Shaping an antibody Fv against Nitrincola FliL

The starting design is an antibody Fv, a paired heavy and light variable domain, that sits against a helical stretch and adjoining loop of the flagellar protein FliL from Nitrincola. All structures and outcomes here are computed, so each verdict on binding is a prediction from a modelled interface, not a measurement.

Target sequence: MKLRLLLGLALILCVGQAQAQEYPGYVELKPFTTNFGQVQSGPLRFVKAEVTLQVAENGSRLDVDKHLPHIRNELVFLFLEQGERDLSTIESQSLLAQKALNSVQRLLIEETGAPQISDLFFTSLVAQ

Starting design: VH: EVQLVESGGGLVQPGGSLRLSCAASGYTFSSYGMNWVRQAPGKGLEWVGWIRTKYGRPTYAADFKRRFTFSLDTSKSTAYLQMNSLRAEDTAVYYCAKGNDRGPYGVSALDVWGQGTLVTVSS VL: DIQLTQSPSSLSASVGDRVTITCSASQDINGFLNWYQQKPGKAPKVLIYFADNLQSGVPSRFSGSGSGTDFTLTISSLQPEDFATYYCQQLFRVPWTFGQGTKVEIK

Co-folded model of the target and the binder:
């Protein structure tokens, strides 16, 4: 009697916990440095970026992790298209984060059939 | 000039098979995905699936993946749609359409379409 | 699957009218929505990609707007060549579904 009840409860708890860990929230890219924009005047410009991806509620962290090198390359190409004005204000950095989100979502849709992430944040963006 | 030309449509009996071709020209075939879209007479557009032309990796809408197969002949810049176990509801004009993977917003638009080829499935 | 519902299903309008067509998605698709025009007997032609970007060679009287679940195609002054059927398509989640279409007819 009591043993059968304990078995049923344990099975329910195990299933619930396993499903709750399928989308753990955030994935941090390793920090990277890249050129940006067309160097028009002054010294060569580089940006060091720290990027965090928010895994969607119905997304797969494993699919995001498998594609991190492609995601990094996509972001490098995005920065190469930016000028200094695109990095200079909170408003321009917010627009750039939206462009980055859209580019990464598209890559993941093409590779996995779904966007996998819901948001993208620049947790650090420092011009050198 | 980018151009897509479908061929291979025709009349086929229920349960039959048919292979459609999509000959591409005017661009680097392996750089863009190839989509298949159909339209039943008097009806709207229905996405059948797509194939990544670089690696030949197909993706199908669920209703088609047991009966339809995508393939490529990259030496001829040609995509194929093999249709098996055809049903009356498969009667449609079948289009191939090139994806357009451009820039950081990079969402595939179906920017070039063939003229379509008619498949009629009838007793 | 993501369902797209266009409204209206058909309309009659005169040359010079402002025409608005809506597309509602069954779930949030960010901006991953395209608009196509199809004339009878012809293949579709892309007008707008990623919600509001005008395809090269498409007249500026066409515009798109929206994000999330609600999207709009606007023709600011309808021309004789604009009488056609219009489709939205989402590209956020496979399968990449189309709306049922909106037929624009001359009044």
């Amino acid at each position: 009697m009591k043993l059968r009840l304990l078995l049923g409860l344990a099975l329910i708890l195990c299933v619930g916990q396993a499903q709750a860990q399928e989308y753990p929230g955030y994935v941090e890219l390793k920090p990277f440095t890249t050129n940006f924009g067309q160097v028009q005047s002054g010294p060569l410009r580089f940006v060091k970026a720290e990027v965090t991806l928010q895994v969607a509620e119905n997304g797969s962290r494993l699919d995001v992790d498998k594609h991190l090198p492609h995601i990094r390359n996509e972001l490098v190409f995005l920065f190469l298209e930016q000028g200094e004005r695109d990095l200079s204000t909170i408003e321009s950095q917010s627009l750039l984060a939206q462009k980055a989100l859209n580019s990464v979502q598209r890559l993941l849709i093409e590779e996995t059939g779904a966007p996998q992430i819901s948001d993208l944040f620049f947790t650090s963006l420092v011009a050198q | 000039e980018v151009q897509l030309v479908e061929s291979g449509g025709g009349l086929v009996q229920p349960g039959g098979s048919l292979r459609l071709s999509c000959a591409a020209s005017g661009y680097t075939f392996s750089s863009y995905g190839m989509n298949w879209v159909r339209q039943a007479p008097g009806k709207g557009l229905e996405w059948v699936g797509w194939i990544r032309t670089k690696y030949g990796r197909p993706t199908y809408a669920a209703d088609f993946k047991r009966r339809f197969t995508f393939s490529l002949d990259t030496s001829k810049s040609t995509a194929y749609l093999q249709m098996n176990s055809l049903r009356a509801e498969d009667t449609a004009v079948y289009y191939c359409a090139k994806g357009n993977d451009r820039g950081p917003y990079g969402v595939s638009a179906l920017d070039v379409w063939g003229q379509g080829t008619l498949v009629t499935v009838s007793s | 699957d993501i369902q797209l519902t266009q409204s209206p299903s058909s309309l009659s309008a005169s040359v010079g009218d402002r025409v608005t067509i809506t597309c509602s998605a069954s779930q949030d698709i960010n901006g991953f929505l395209n608009w196509y025009q199809q004339k009878p007997g012809k293949a579709p032609k892309v007008l707008i990609y990623f919600a509001d970007n005008l395809q090269s060679g498409v007249p500026s009287r066409f515009s798109g707007s929206g994000s999330g679940t609600d999207f709009t195609l606007t023709i600011s002054s309808l021309q004789p060549e604009d009488f056609a059927t219009y489709y939205c398509q989402q590209l956020f989640r496979v399968p990449w579904t189309f709306g049922q279409g909106t037929k624009v007819e001359i009044k």

Residues are numbered sequentially along each chain, not by an antibody scheme. Light Phe32 lies across target Asn102, Gln105, Arg106 and Ile109, while light Val94 pairs its backbone with target Gly113. Heavy Trp50 rests on target Glu110, and heavy Arg52 and Arg57 form salt bridges with target Glu111. Each candidate is compared with the parent sequence, the best design so far.

Would you expect heavy p.Gly106Ser, at a CDR-H3 glycine whose backbone hydrogen-bonds to target Arg106, to help the binder engage FliL? No, it is predicted to hinder engagement greatly. The serine bonds to target Glu110 instead, and heavy Val107 gains packing on target Ile109 and Glu110. These added contacts do not explain the drop, though the loop may depend on a backbone shape that glycine adopts more easily.

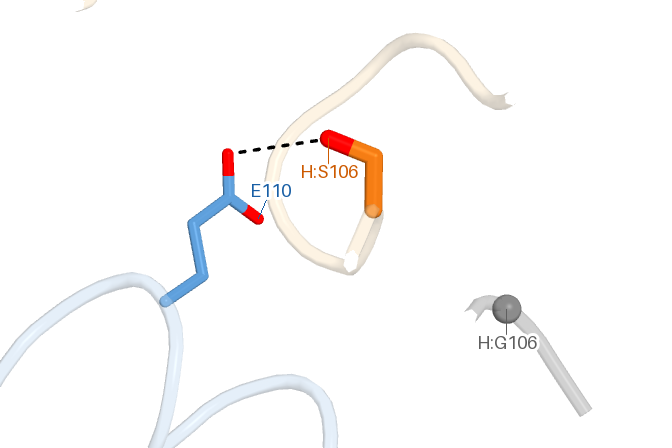
Heavy p.Gly106Ser near target Glu110, with the old binder laid onto the new pose, the old side chain gray, the new one orange and target residues blue. Each close-up shows one of several predicted models, with close polar atoms joined by dashes; only those that persist from model to model count as bonds in the text.

Does heavy p.Gly106Asn/light p.Phe32Tyr cost anything in binding? The glycine bonds to target Arg106, and the CDR-L1 phenylalanine covers target Asn102, Gln105, Arg106 and Ile109. Predicted binding falls sharply, and the candidate cannot be placed reliably on the target. Lost loop flexibility or a hydroxyl crowding a snug site could be responsible, but the two cannot be separated.

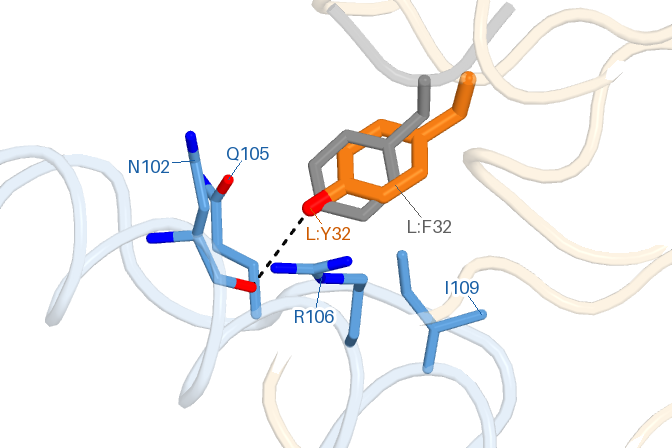
Light p.Phe32Tyr with target Asn102, Gln105, Arg106 and Ile109.

How does heavy p.Arg52Lys, which replaces a CDR-H2 arginine paired with target Glu111, fare against the parent sequence? It is predicted to fare better. Lysine keeps the salt bridge and also packs against target Glu110, so its slimmer tip probably fits these neighbouring acids more comfortably. This candidate becomes the parent sequence.

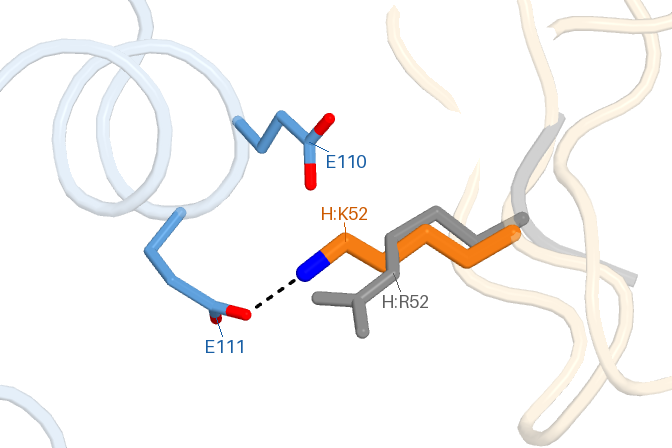
Heavy p.Arg52Lys with target Glu110 and Glu111.

Does heavy p.Arg102Glu, at a CDR-H3 position with no lasting target contact, impair binding? Yes, predicted binding is badly impaired. The glutamate makes no steady contact either, but the interface rearranges: heavy Tyr105 leaves target Lys99, heavy Gly106 switches from target Arg106 to Glu110, and light Phe50 leaves target Asn102. Reversing a charge may disturb the loop or disfavor its approach to the target's acidic patch.

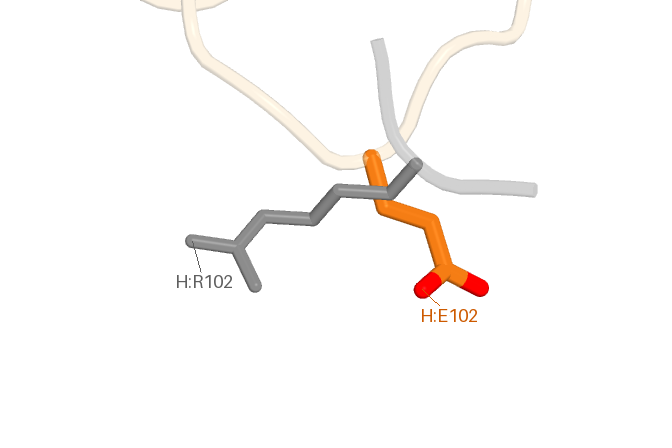
Heavy p.Arg102Glu, with no target residue close enough to draw.

How is the thermodynamic favorability of binding affected by heavy p.Thr53Pro/p.Arg102Glu, where neither original residue steadily touches FliL? It is predicted to go down steeply, and no trustworthy pose emerges. The charge reversal is already very costly alone, so this says little about proline in CDR-H2, except that it offers no rescue.

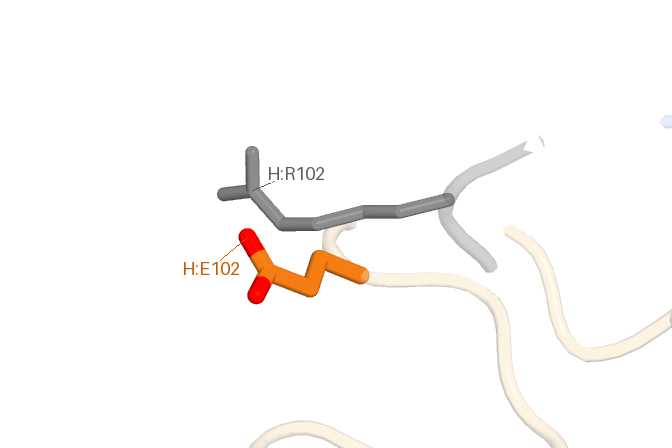
Heavy p.Arg102Glu in the candidate laid onto the earlier design's pose, with no target residue close enough to draw.

Does heavy p.Gly103Arg/light p.Gly31Leu, replacing CDR-H3 and CDR-L1 glycines that lack steady target contacts, make the association less stable? No, the modelled association becomes more stable. The leucine packs on target Asn102, which light Phe50 leaves, while the arginine only grazes target Phe77. Heavy Lys52 gains a salt bridge to target Glu110, and the backbones of heavy Tyr105 and Gly106 bond to that glutamate, giving up their contacts with target Lys99 and Arg106. Added packing and a resettled loop plausibly help, though neither mutation can be credited alone. Both join heavy Lys52 in the parent sequence.

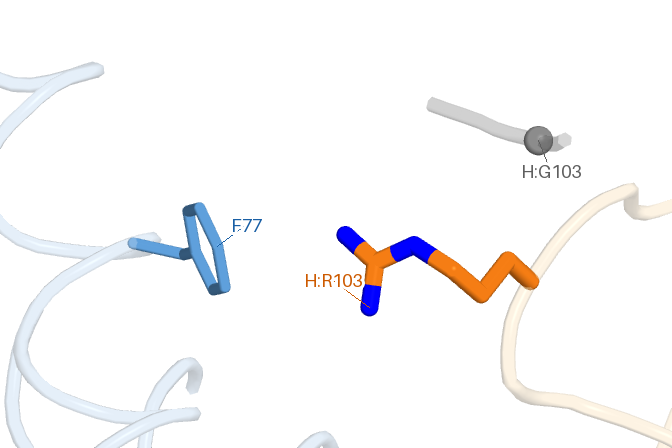
Heavy p.Gly103Arg near target Phe77, with the old binder laid onto the new pose.

Would you expect heavy p.Arg57Tyr, at the CDR-H2 arginine bridging to target Glu111, to help engagement? No, predicted engagement seems unaffected. The tyrosine finds no steady contact, while heavy Lys52 adds packing on target Glu110. The lost salt bridge appears dispensable, perhaps because the lysine already serves this acidic patch. The parent sequence stays.

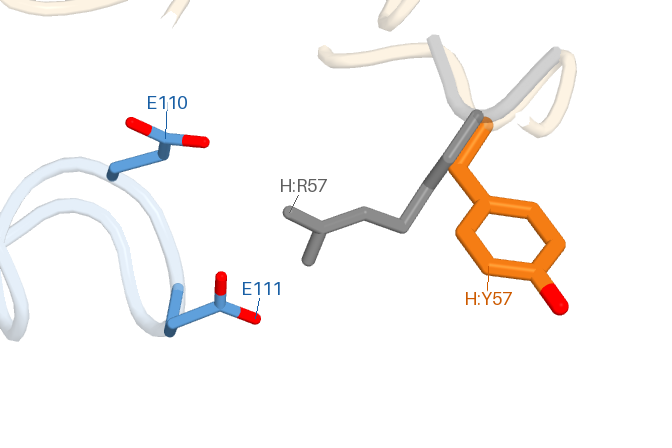
Heavy p.Arg57Tyr with target Glu110 and Glu111.

Is there a cost to heavy p.Gly99Leu/p.Gly106Ser, where the first CDR-H3 glycine has no regular target contact and the second now bonds to target Glu110? No, predicted binding holds. The leucine brushes Glu110, and the serine packs on target Arg106 and bonds to it through its backbone. Glu110 loses heavy Lys52 and Tyr105 as partners but gains a hydrogen bond from heavy Ser108, so the exchanges may cancel. Serine is thus tolerable here, whether because of the leucine or the changed parent sequence. Neither mutation is kept.

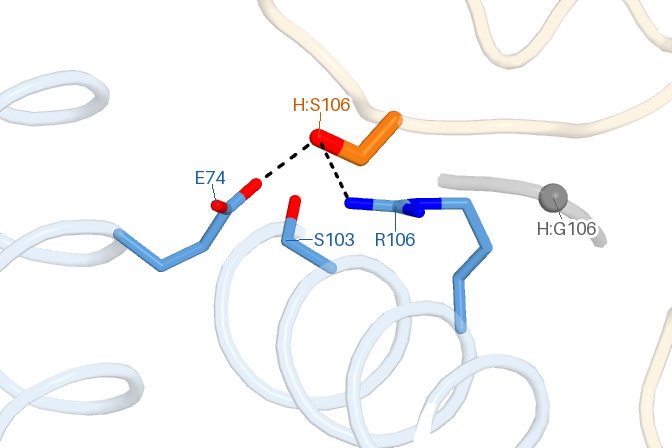
Heavy p.Gly106Ser near target Glu74, Ser103 and Arg106, with the old binder laid onto the new pose.

How does heavy p.Asp101Ser/p.Gly106Ser compare with the parent sequence, in which the CDR-H3 aspartate forms a salt bridge with target Arg106 and the glycine bonds to target Glu110? It is predicted to fare far worse. Both serines merely skim Arg106, heavy Val107 stops packing on it, and heavy Lys52 and Tyr105 lose their bonds to Glu110. Removing the counter-charge for Arg106 is a plausible cause, but serine at heavy position 106 can also be costly alone.

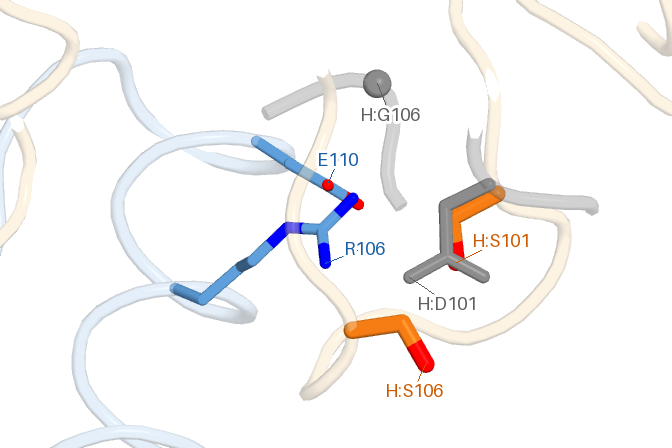
Heavy p.Asp101Ser/p.Gly106Ser with target Arg106 and Glu110.

Does heavy p.Gly106Arg, at that same glycine bonded to target Glu110, impair binding? Yes, binding is predicted to weaken. The arginine keeps the backbone bond, packs on target Arg106 and Glu110, and reaches target Glu74 for a salt bridge. However, it puts positive charge beside target Arg106, heavy Val107 loses its packing on target Ile109 and Glu110, and heavy Lys52 loses its bridge to Glu110. Repulsion and crowding probably outweigh the new contacts.

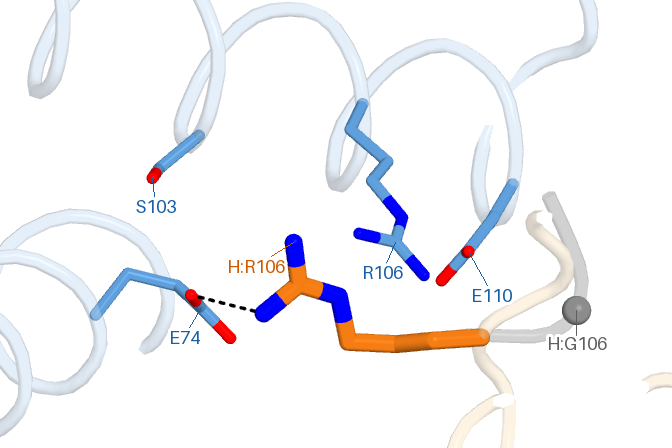
Heavy p.Gly106Arg near target Glu74, Ser103, Arg106 and Glu110, with the old binder laid onto the new pose.

What happens to the favorability of binding with light p.Phe50Lys, which replaces a CDR-L2 ring now resting on target Arg106? It is predicted to drop sharply. The lysine makes no lasting contact, heavy Val107 comes off Arg106, and heavy Lys52 and Tyr105 lose their bonds to target Glu110. An aromatic face suits an arginine, whereas lysine offers no flat surface and carries the same charge, which likely accounts for the loss.

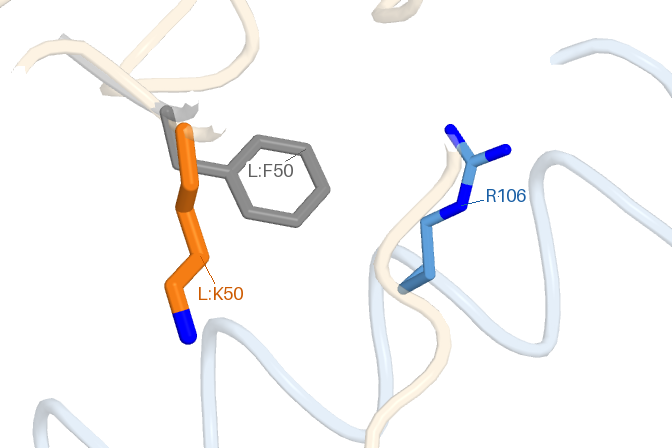
Light p.Phe50Lys with target Arg106.

Does heavy p.Arg57Lys, at the arginine paired with target Glu111, make the association less stable? No, predicted stability is about the same. The lysine trades the salt bridge for a hydrogen bond to the backbone of Glu111. As with tyrosine, the position seems forgiving, and the parent sequence keeps its arginine.

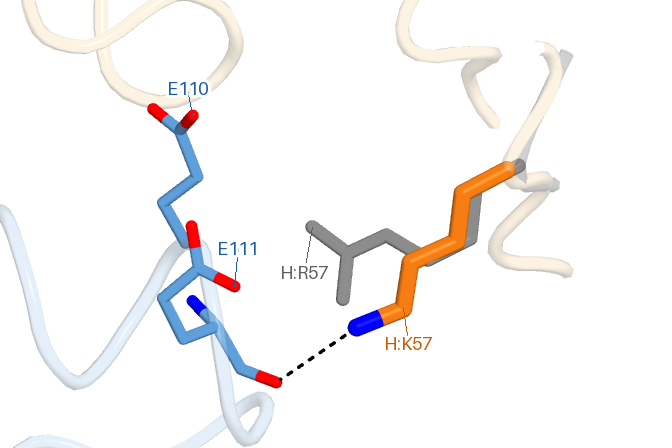
Heavy p.Arg57Lys with target Glu110 and Glu111.

Should heavy p.Arg57Gln/light p.Phe50Leu, replacing the arginine on target Glu111 and the ring on target Arg106, help engagement? No, it is expected to hinder it severely. Neither new residue holds a contact, and the salt bridges from heavy Asp101 to target Arg106 and from heavy Lys52 to target Glu110 disappear. Since heavy position 57 tolerates other replacements, the missing ring is the likelier cause, although leucine is not tested alone.

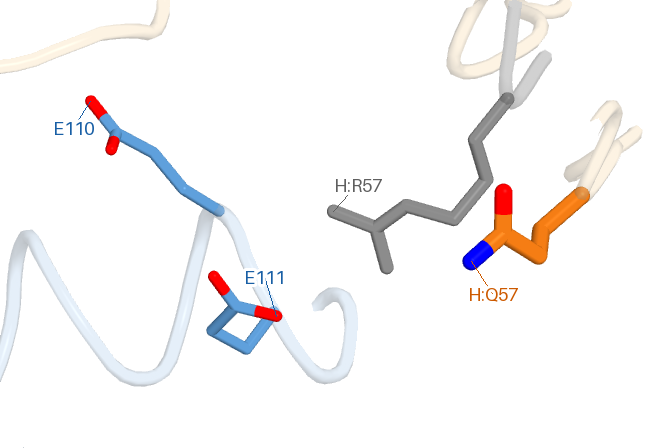
Heavy p.Arg57Gln with target Glu110 and Glu111.

Does heavy p.Trp50Arg, at the CDR-H2 tryptophan lying against target Glu110, cost anything? Yes, some predicted binding is lost. The arginine packs on Glu110, forms a salt bridge with it and bonds to its backbone. Yet heavy Lys52 and Tyr105 lose their bonds to that glutamate, and heavy Asp101 gives up its bridge to target Arg106 and sits near the like charge of Glu110. The new ion pair seems to displace a better network.

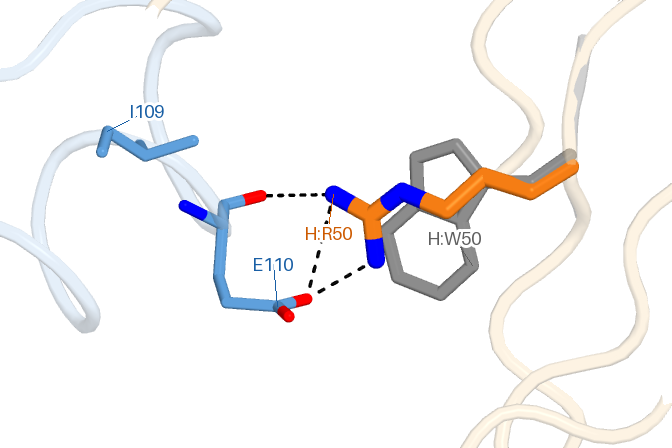
Heavy p.Trp50Arg with target Ile109 and Glu110.

The best design overall carries heavy p.Arg52Lys/p.Gly103Arg and light p.Gly31Leu. It has a confidently modelled interface and is predicted to bind far better than the starting design.

Final design: VH: EVQLVESGGGLVQPGGSLRLSCAASGYTFSSYGMNWVRQAPGKGLEWVGWIKTKYGRPTYAADFKRRFTFSLDTSKSTAYLQMNSLRAEDTAVYYCAKGNDRRPYGVSALDVWGQGTLVTVSS VL: DIQLTQSPSSLSASVGDRVTITCSASQDINLFLNWYQQKPGKAPKVLIYFADNLQSGVPSRFSGSGSGTDFTLTISSLQPEDFATYYCQQLFRVPWTFGQGTKVEIK

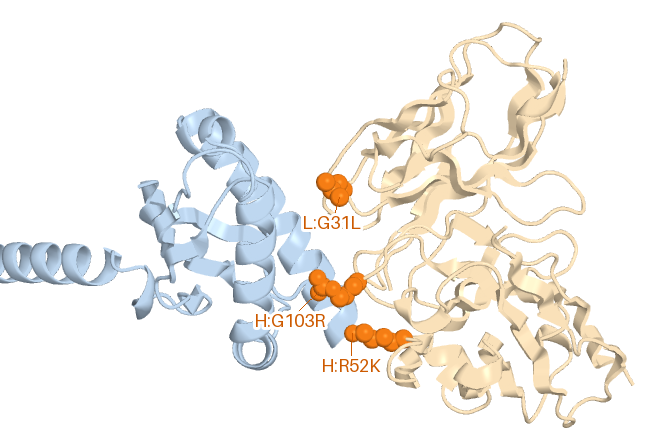
The whole final complex, with the target pale blue, the binder pale orange and the side chains that differ from the start as orange spheres.

What does this target want from a binder? The predictions favor aromatic and aliphatic cover along its helix: light Phe32 across target Asn102 to Ile109, light Phe50 on target Arg106, and light Trp96 and heavy Val107 on target Ile109. Light Leu31 on target Asn102 is favored together with heavy Arg103. Light Asn30 adds hydrogen bonds to target Asn102 and Gln105, and light Phe92, Arg93 and Val94 hold the target loop from Gly113 to Pro115, though these positions go untested.

For the target's charges, the predictions favor heavy Asp101 opposite Arg106, heavy Lys52 between Glu110 and Glu111, and heavy Trp50 and the CDR-H3 backbone against Glu110. Glycine is the safest choice at heavy position 106, while heavy position 57 has latitude. They disfavor glutamate at heavy position 102, losing the ring at light position 50, positive charge beside target Arg106, and new salt bridges that come at the expense of existing contacts.